Student: The target is a CBS domain-containing protein from Acetobacteraceae, with this sequence: MSITAADIMTSPVVAVSPQTSMAEIAALLASKHISAVPVCQADSTLAGLVSEGDILKPFRESARARRDWWLGVFAEGEQLPHDFLEYIRQDTRTAADVMVRHVISVEPGTALPDIAELMVKHGVKRVPVLQDGKVVGIVSRGDVVAAISKAPGMLV

The starting minibinder is: SARRYRRFLRALMRQFMRVTELLGRRFRRVKKSDVIDSLLELLGDITEEERDIVEDFIDSFDDDGDGIIEVSDMVEFVRAYRRRQ

Predicted complex (target, then binder):
Amino acid sequence: MSITAADIMTSPVVAVSPQTSMAEIAALLASKHISAVPVCQADSTLAGLVSEGDILKPFRESARARRDWWLGVFAEGEQLPHDFLEYIRQDTRTAADVMVRHVISVEPGTALPDIAELMVKHGVKRVPVLQDGKVVGIVSRGDVVAAISKAPGMLV
Amino acid sequence: SARRYRRFLRALMRQFMRVTELLGRRFRRVKKSDVIDSLLELLGDITEEERDIVEDFIDSFDDDGDGIIEVSDMVEFVRAYRRRQ
């Protein structure tokens, strides 16, 4: 019996709509301790994926402006910098505005070695798990590595 | 967690300052990928989310999008950070 996406995936999945704001997504990622969230239509079909990195990048900013933002992040220590908090409160972007639309995915029955190969082939760190076109979970590269370390003989 | 996040940021800045000092004596320009790889090695066991933060932070020094970083920009960042401490 092989290990599959269903065995290692995070489920139930926390998802958002295309209209969900960046502030709402940031709060959700922080509260659920996750790094990415699938963007789903009302019928649960996959529209895209938003990662923590997508949220951290300042909208319409030059590299210098991003460095200034990071300086505030590091220098404030105990709290988010003023510019970041103001940016988030004023940010009108939605999931649809920033999401990756061409999302590589797998099925619940996809075997662990095939998931790993697909991640390497396409250079992706996370893949949603789709059943009948609907999102049922998400698998990270970390989930794959953890599964391998626990049962190394199962990669045949 | 907020404690892990703060600890990670402190560690990242510490290693960034060390890498910047070493590079500042020898190089004017470096590959973005080399800086990222050095920081990831020095930070050790970090989460995928923390790796994304390292990549996004260092990407902010890639003014032209060509994968090359001016070491002087890194040095100026460290100086600005120290002034705020």

All structures and outcomes here are computed predictions, not laboratory measurements.

What happens when the first step gives the binder M13H, I53F, D59E and F77Y?

Tutor: The variant is predicted to bind worse and gives no reliable complex. In the starting binder, M13 touches target F74, while F77 sits against target R67, W70, L71 and F74. Polar groups may suit this largely hydrophobic patch poorly, but no single mutation can be blamed.

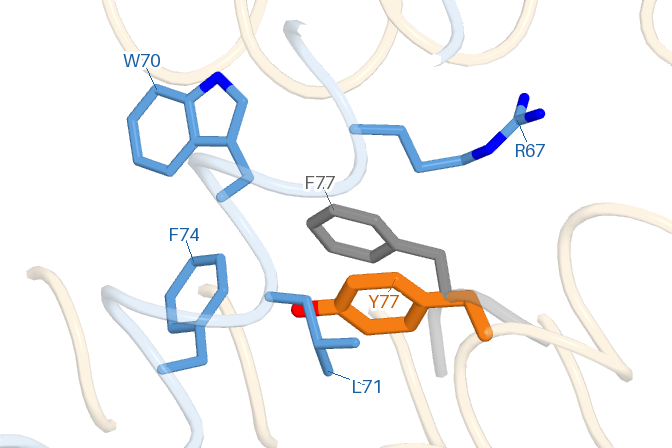
Binder F77Y beside target R67, W70, L71 and F74, with the old side chain gray, the new one orange and target residues blue. These views use one predicted model apiece and draw its polar contacts as dashes; the text goes by what most predictions agree on, which may be fewer bonds.

Student: What about R10N, M13V, I53W and F77I?

Tutor: This also comes out behind the start in the prediction, again with uncertain placement. Smaller side chains at binder positions 13 and 77 might leave target F74 less covered, and tryptophan might crowd target W70.

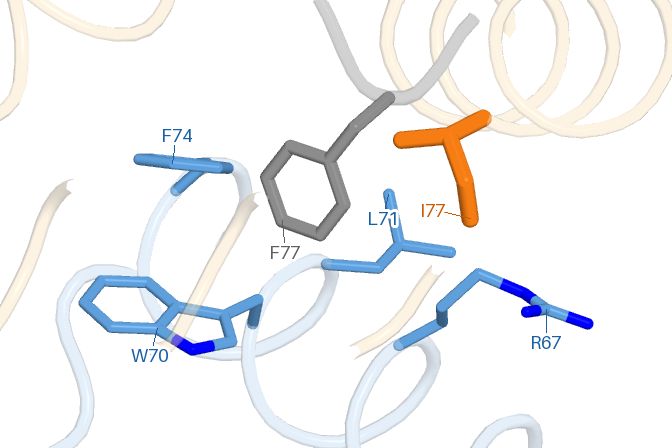
Binder F77I with target R67, W70, L71 and F74.

Student: And I53L alone, in helix 3?

Tutor: Predicted affinity is about unchanged, so the start remains the current lead. Leucine rests against target W70 just as the similarly sized isoleucine does.

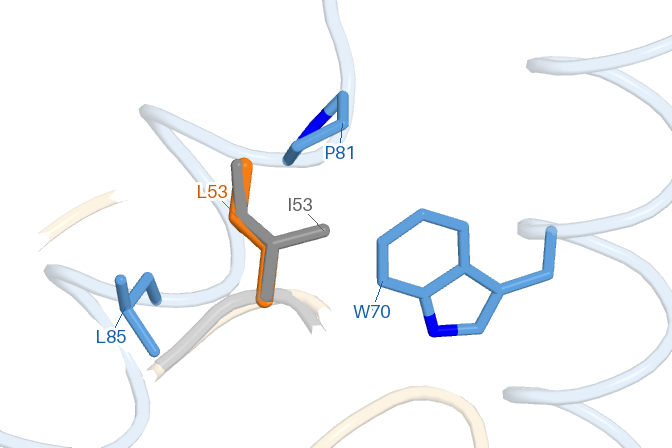
Binder I53L near target W70, P81 and L85, with the old binder overlaid on the new pose.

Student: How do S1T, L9W, E48Q and F61Q fare?

Tutor: They are disfavored by the calculation. In the current lead, L9 meets target V73 and F74, and binder F61 lies against target R67. Enlarging the leucine or removing the ring could upset that fit, but the new complex is too uncertain to tell.

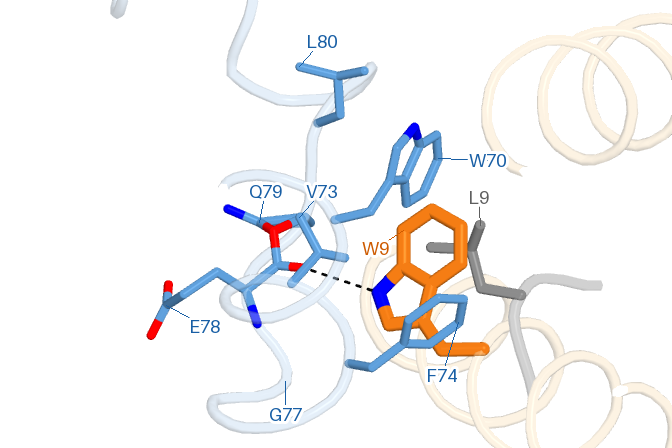
Binder L9W with target W70, V73, F74 and G77 through L80.

Student: What do E48D, D52E, E55Q and D59N do in helix 3?

Tutor: The variant is about level by the score and is not kept. Binder D59 loses its salt bridge and backbone hydrogen bond to target R66, suggesting these are dispensable. The other positions have no stable contact before or after.

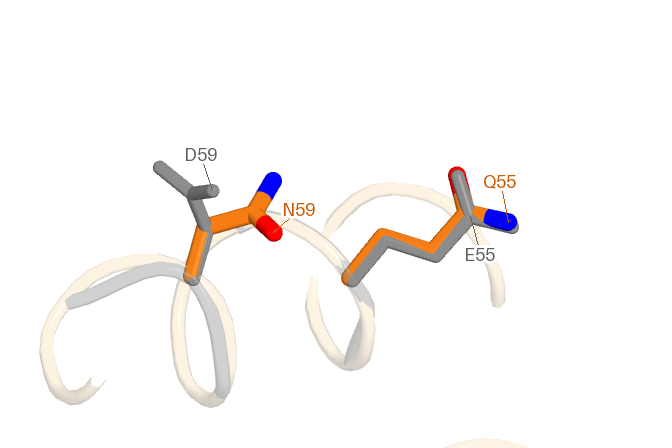
Binder D59N and E55Q, with the old binder overlaid on the new pose and no target residue near enough to draw.

Student: Suppose the step is E49H, D56E and S60A.

Tutor: Predicted affinity rises, and this becomes the current lead. Binder H49 now grazes target H33 and Q79, while binder A60 keeps the backbone hydrogen bond to target R67, which needs no serine hydroxyl. Binder Y5 also reaches target Q79. However, binder E56 approaches the similarly charged target E52, so the contacts do not clearly explain the gain.

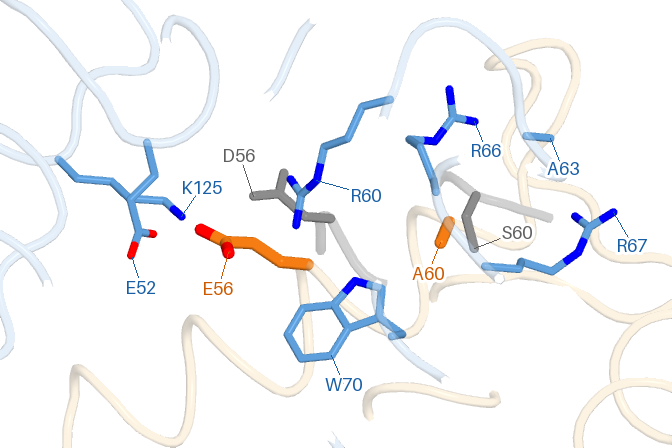
Binder S60A and D56E with target E52, R60, R66, R67 and W70.

Student: What about Y5W, in helix 1?

Tutor: It is superior by the score and is carried forward. Both rings lie against target E78 and Q79, but tryptophan adds a hydrogen bond to the E78 backbone. Binder R6 gains one to the backbone of target G77, although binder D52 loses a salt bridge to target K125. The larger ring, with its NH donor, probably holds this target loop better.

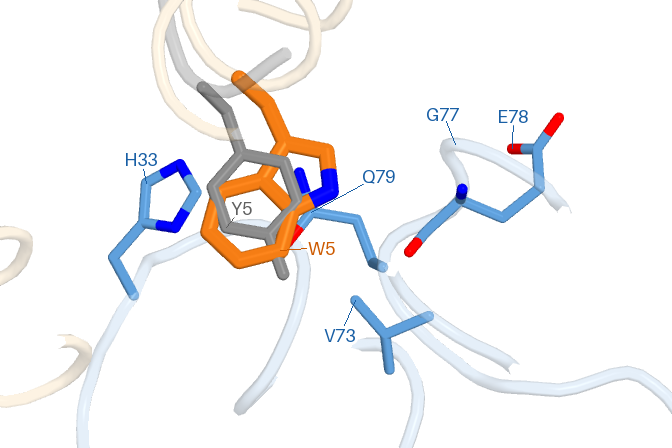
Binder Y5W beside target G77, E78 and Q79.

Student: And L23A, I53K, E56D and Y81F?

Tutor: That design comes out far ahead in the prediction and becomes the current lead. Binder K53 still touches target W70 and adds a salt bridge to target E52; lysine offers both a hydrocarbon stem and a charged tip. The restored binder D56 pairs with target R60, as E56 does in the preceding lead, and also rests against and hydrogen-bonds to target W70. Binder F81 keeps target F74 while trading A75 for L71. Binder position 23 stays outside the interface. The credit belongs to the set.

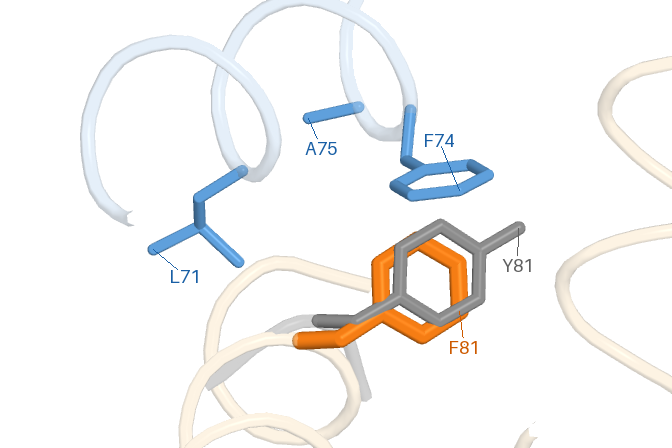
Binder Y81F with target L71, F74 and A75.

Student: What follows from R6L, E48P and H49E?

Tutor: Predicted affinity falls sharply. Binder position 49 loses its hydrogen bond to the backbone of target H33 and brings a negative charge near target D143. Binder L6 only brushes target G77. Binder P48 adds contact with target D143, though proline may also disturb helix 3.

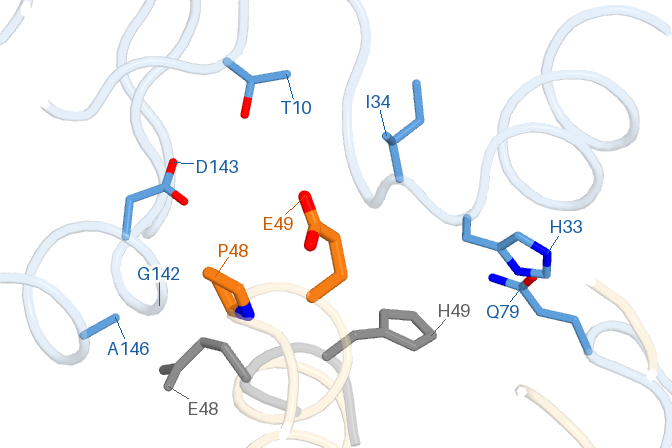
Binder E48P and H49E with target H33, Q79, G142 and D143.

Student: How about R6K, L9F and K53Q?

Tutor: These are strongly disfavored by the calculation. Binder K6 still meets target G77, and binder F9 spreads onto target W70, E78 and Q79, but binder W5 loses its hold on E78, perhaps displaced by the new ring. Binder Q53 replaces the salt bridge to target E52 with a hydrogen bond. Wider contact at one position need not improve the whole fit.

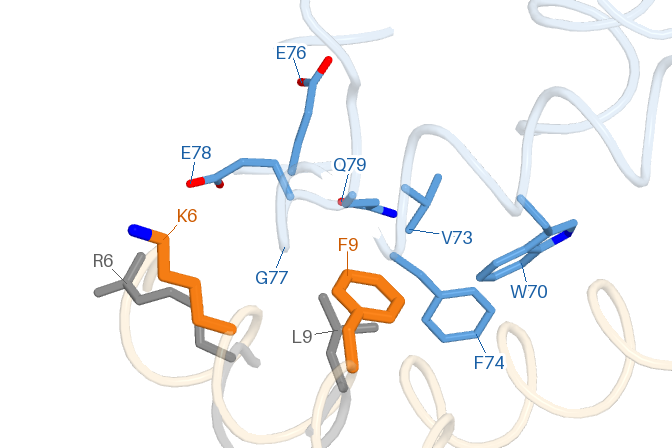
Binder L9F and R6K with target W70, V73, F74, G77, E78 and Q79.

Student: And L9V, H49T and A60D?

Tutor: The variant is predicted to bind far worse. Binder V9 keeps target F74 but loses V73 and G77, and binder T49 lets go of target H33. Binder D60 takes up a salt bridge to target R60 and a hydrogen bond to target W70 while binder D56 loses both, so the two acids may be competing.

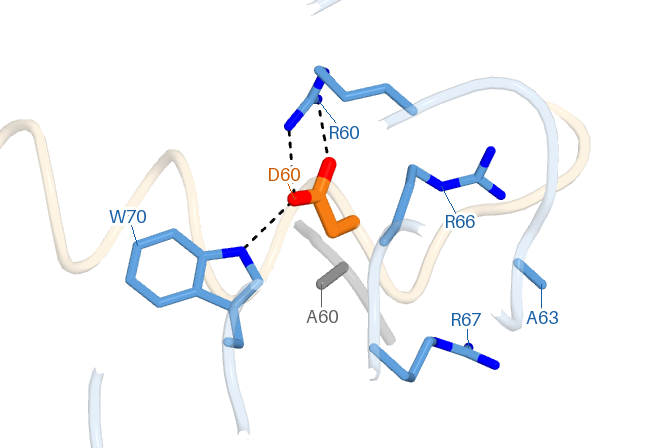
Binder A60D with target R60, R66, R67 and W70.

Student: What does a step with E48D, H49F and E76S give?

Tutor: Roughly a tie in the prediction, so the current lead stays. Binder F49 touches target H33 and Q79 without histidine's hydrogen bond, while binder D48 gains a salt bridge to target R141. These may offset each other. Binder position 76 loses only a glancing contact with target R64.

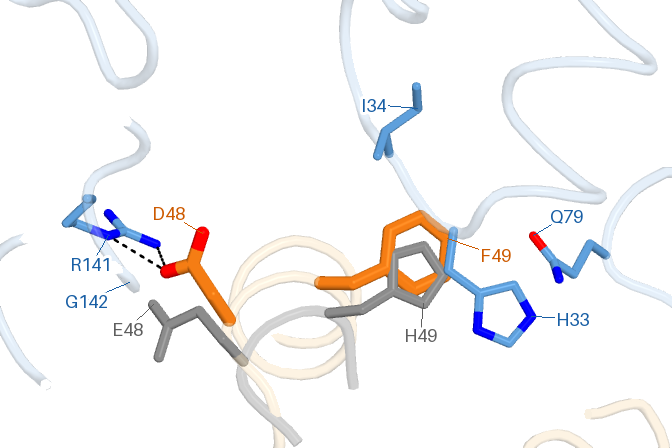
Binder E48D and H49F with target H33, Q79, R141 and G142.

Student: What about H49E, K53I and D56E?

Tutor: That combination is far inferior by the score. The binder loses its hydrogen bond to target H33 and its salt bridges to target E52 and R60, although binder I53 still meets target W70. Binder E56 now lies by target I88, and binder W5 leaves target E78 and Q79, suggesting the whole binder shifts.

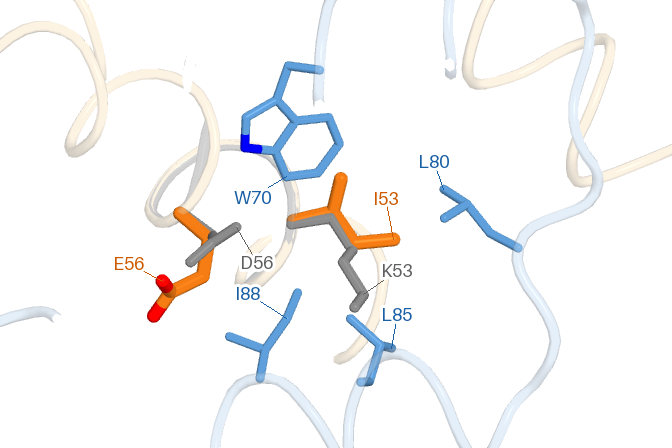
Binder D56E and K53I near target W70, L80, L85 and I88, with the old binder overlaid on the new pose.

Student: How do W5Q, E48Y, F57L and D59E compare?

Tutor: They come out far behind in the prediction. Binder Q5 keeps target Q79 but loses E78, a plausible cost given the isolated gain from tryptophan. Binder L57 still touches target W70 and F74, though without an aromatic face. Binder Y48 adds target V145, and binder position 59 remains marginal.

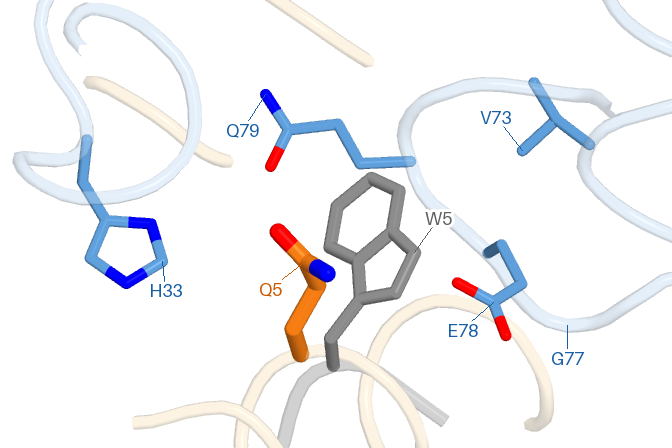
Binder W5Q beside target G77, E78 and Q79.

Student: And W5Q with H49S, F57Y and F77V?

Tutor: Predicted affinity falls steeply, and no dependable complex emerges. The mutations remove side chains that hydrogen-bond to target E78 and H33 and alter two rings facing target W70 and F74. Any of them could contribute.

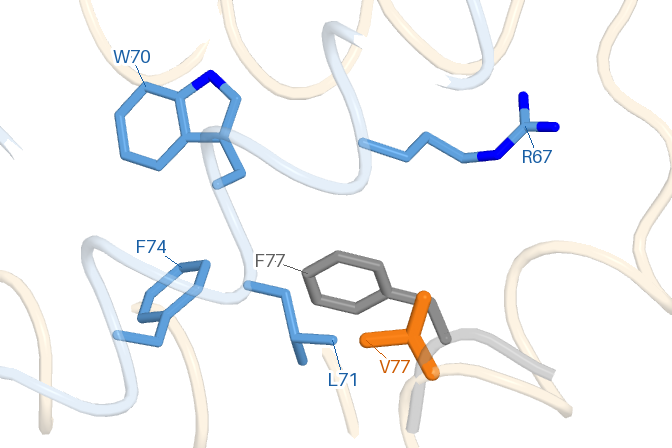
Binder F77V with target R67, W70, L71 and F74, the variant overlaid on the earlier design's pose.

Student: What does D59S do alone?

Tutor: It is predicted to bind about equally well and is not kept. Either side chain only skims target R66, and a new hydrogen bond from binder H49 to target Q79 brings no evident benefit.

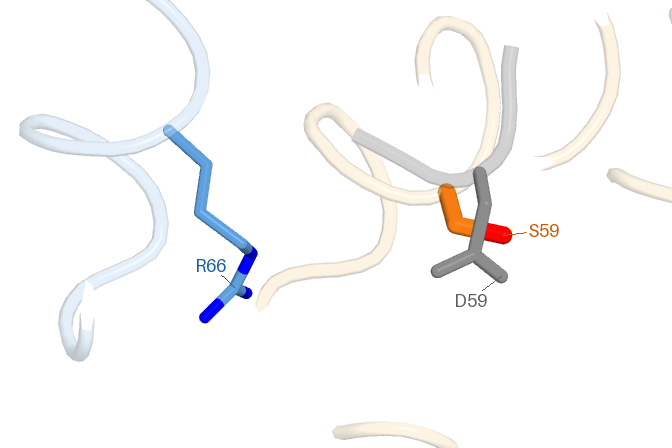
Binder D59S beside target R66.

Student: Which design is best overall?

Tutor: The one from the eighth step, predicted to bind far better than the start, with a confidently modelled interface. It carries Y5W, L23A, E49H, I53K, S60A and Y81F: SARRWRRFLRALMRQFMRVTELAGRRFRRVKKSDVIDSLLELLGDITEHERDKVEDFIDAFDDDGDGIIEVSDMVEFVRAFRRRQ

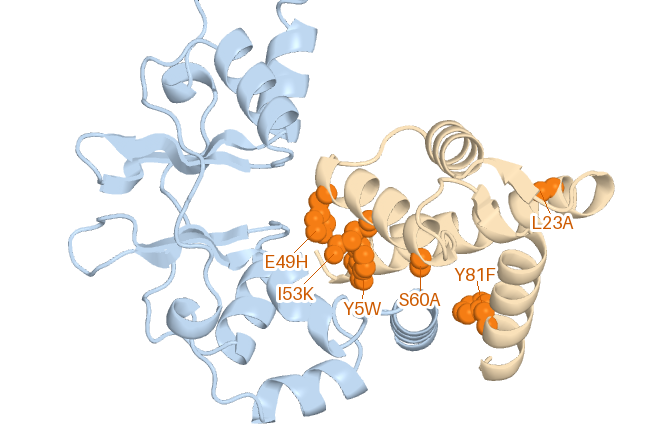
The final complex, with the target pale blue, the binder pale orange and side chains that differ from the start as orange spheres.

Student: So what does this target want from a binder?

Tutor: The predictions favor a hydrophobic face over target W70, L71 and F74, supplied by binder L9, L12, M13, F57, F77, A80 and F81, with binder F61 and D63 engaging target R67. Around that core, they favor tryptophan at binder position 5 for target E78 and Q79, the only gain traced to a single mutation. They also favor designs pairing a positive binder K53 with target E52 and a short, acidic binder D56 with target R60, alongside a small residue at binder position 60 and histidine or phenylalanine at 49 for target H33. Binder position 59 is tolerant.

What to avoid is less certain, because those mutations come in groups. The calculation disfavors binders that resize L9, replace M13 or the core phenylalanines, give up W5 or K53, or put an acid at position 49 or 60.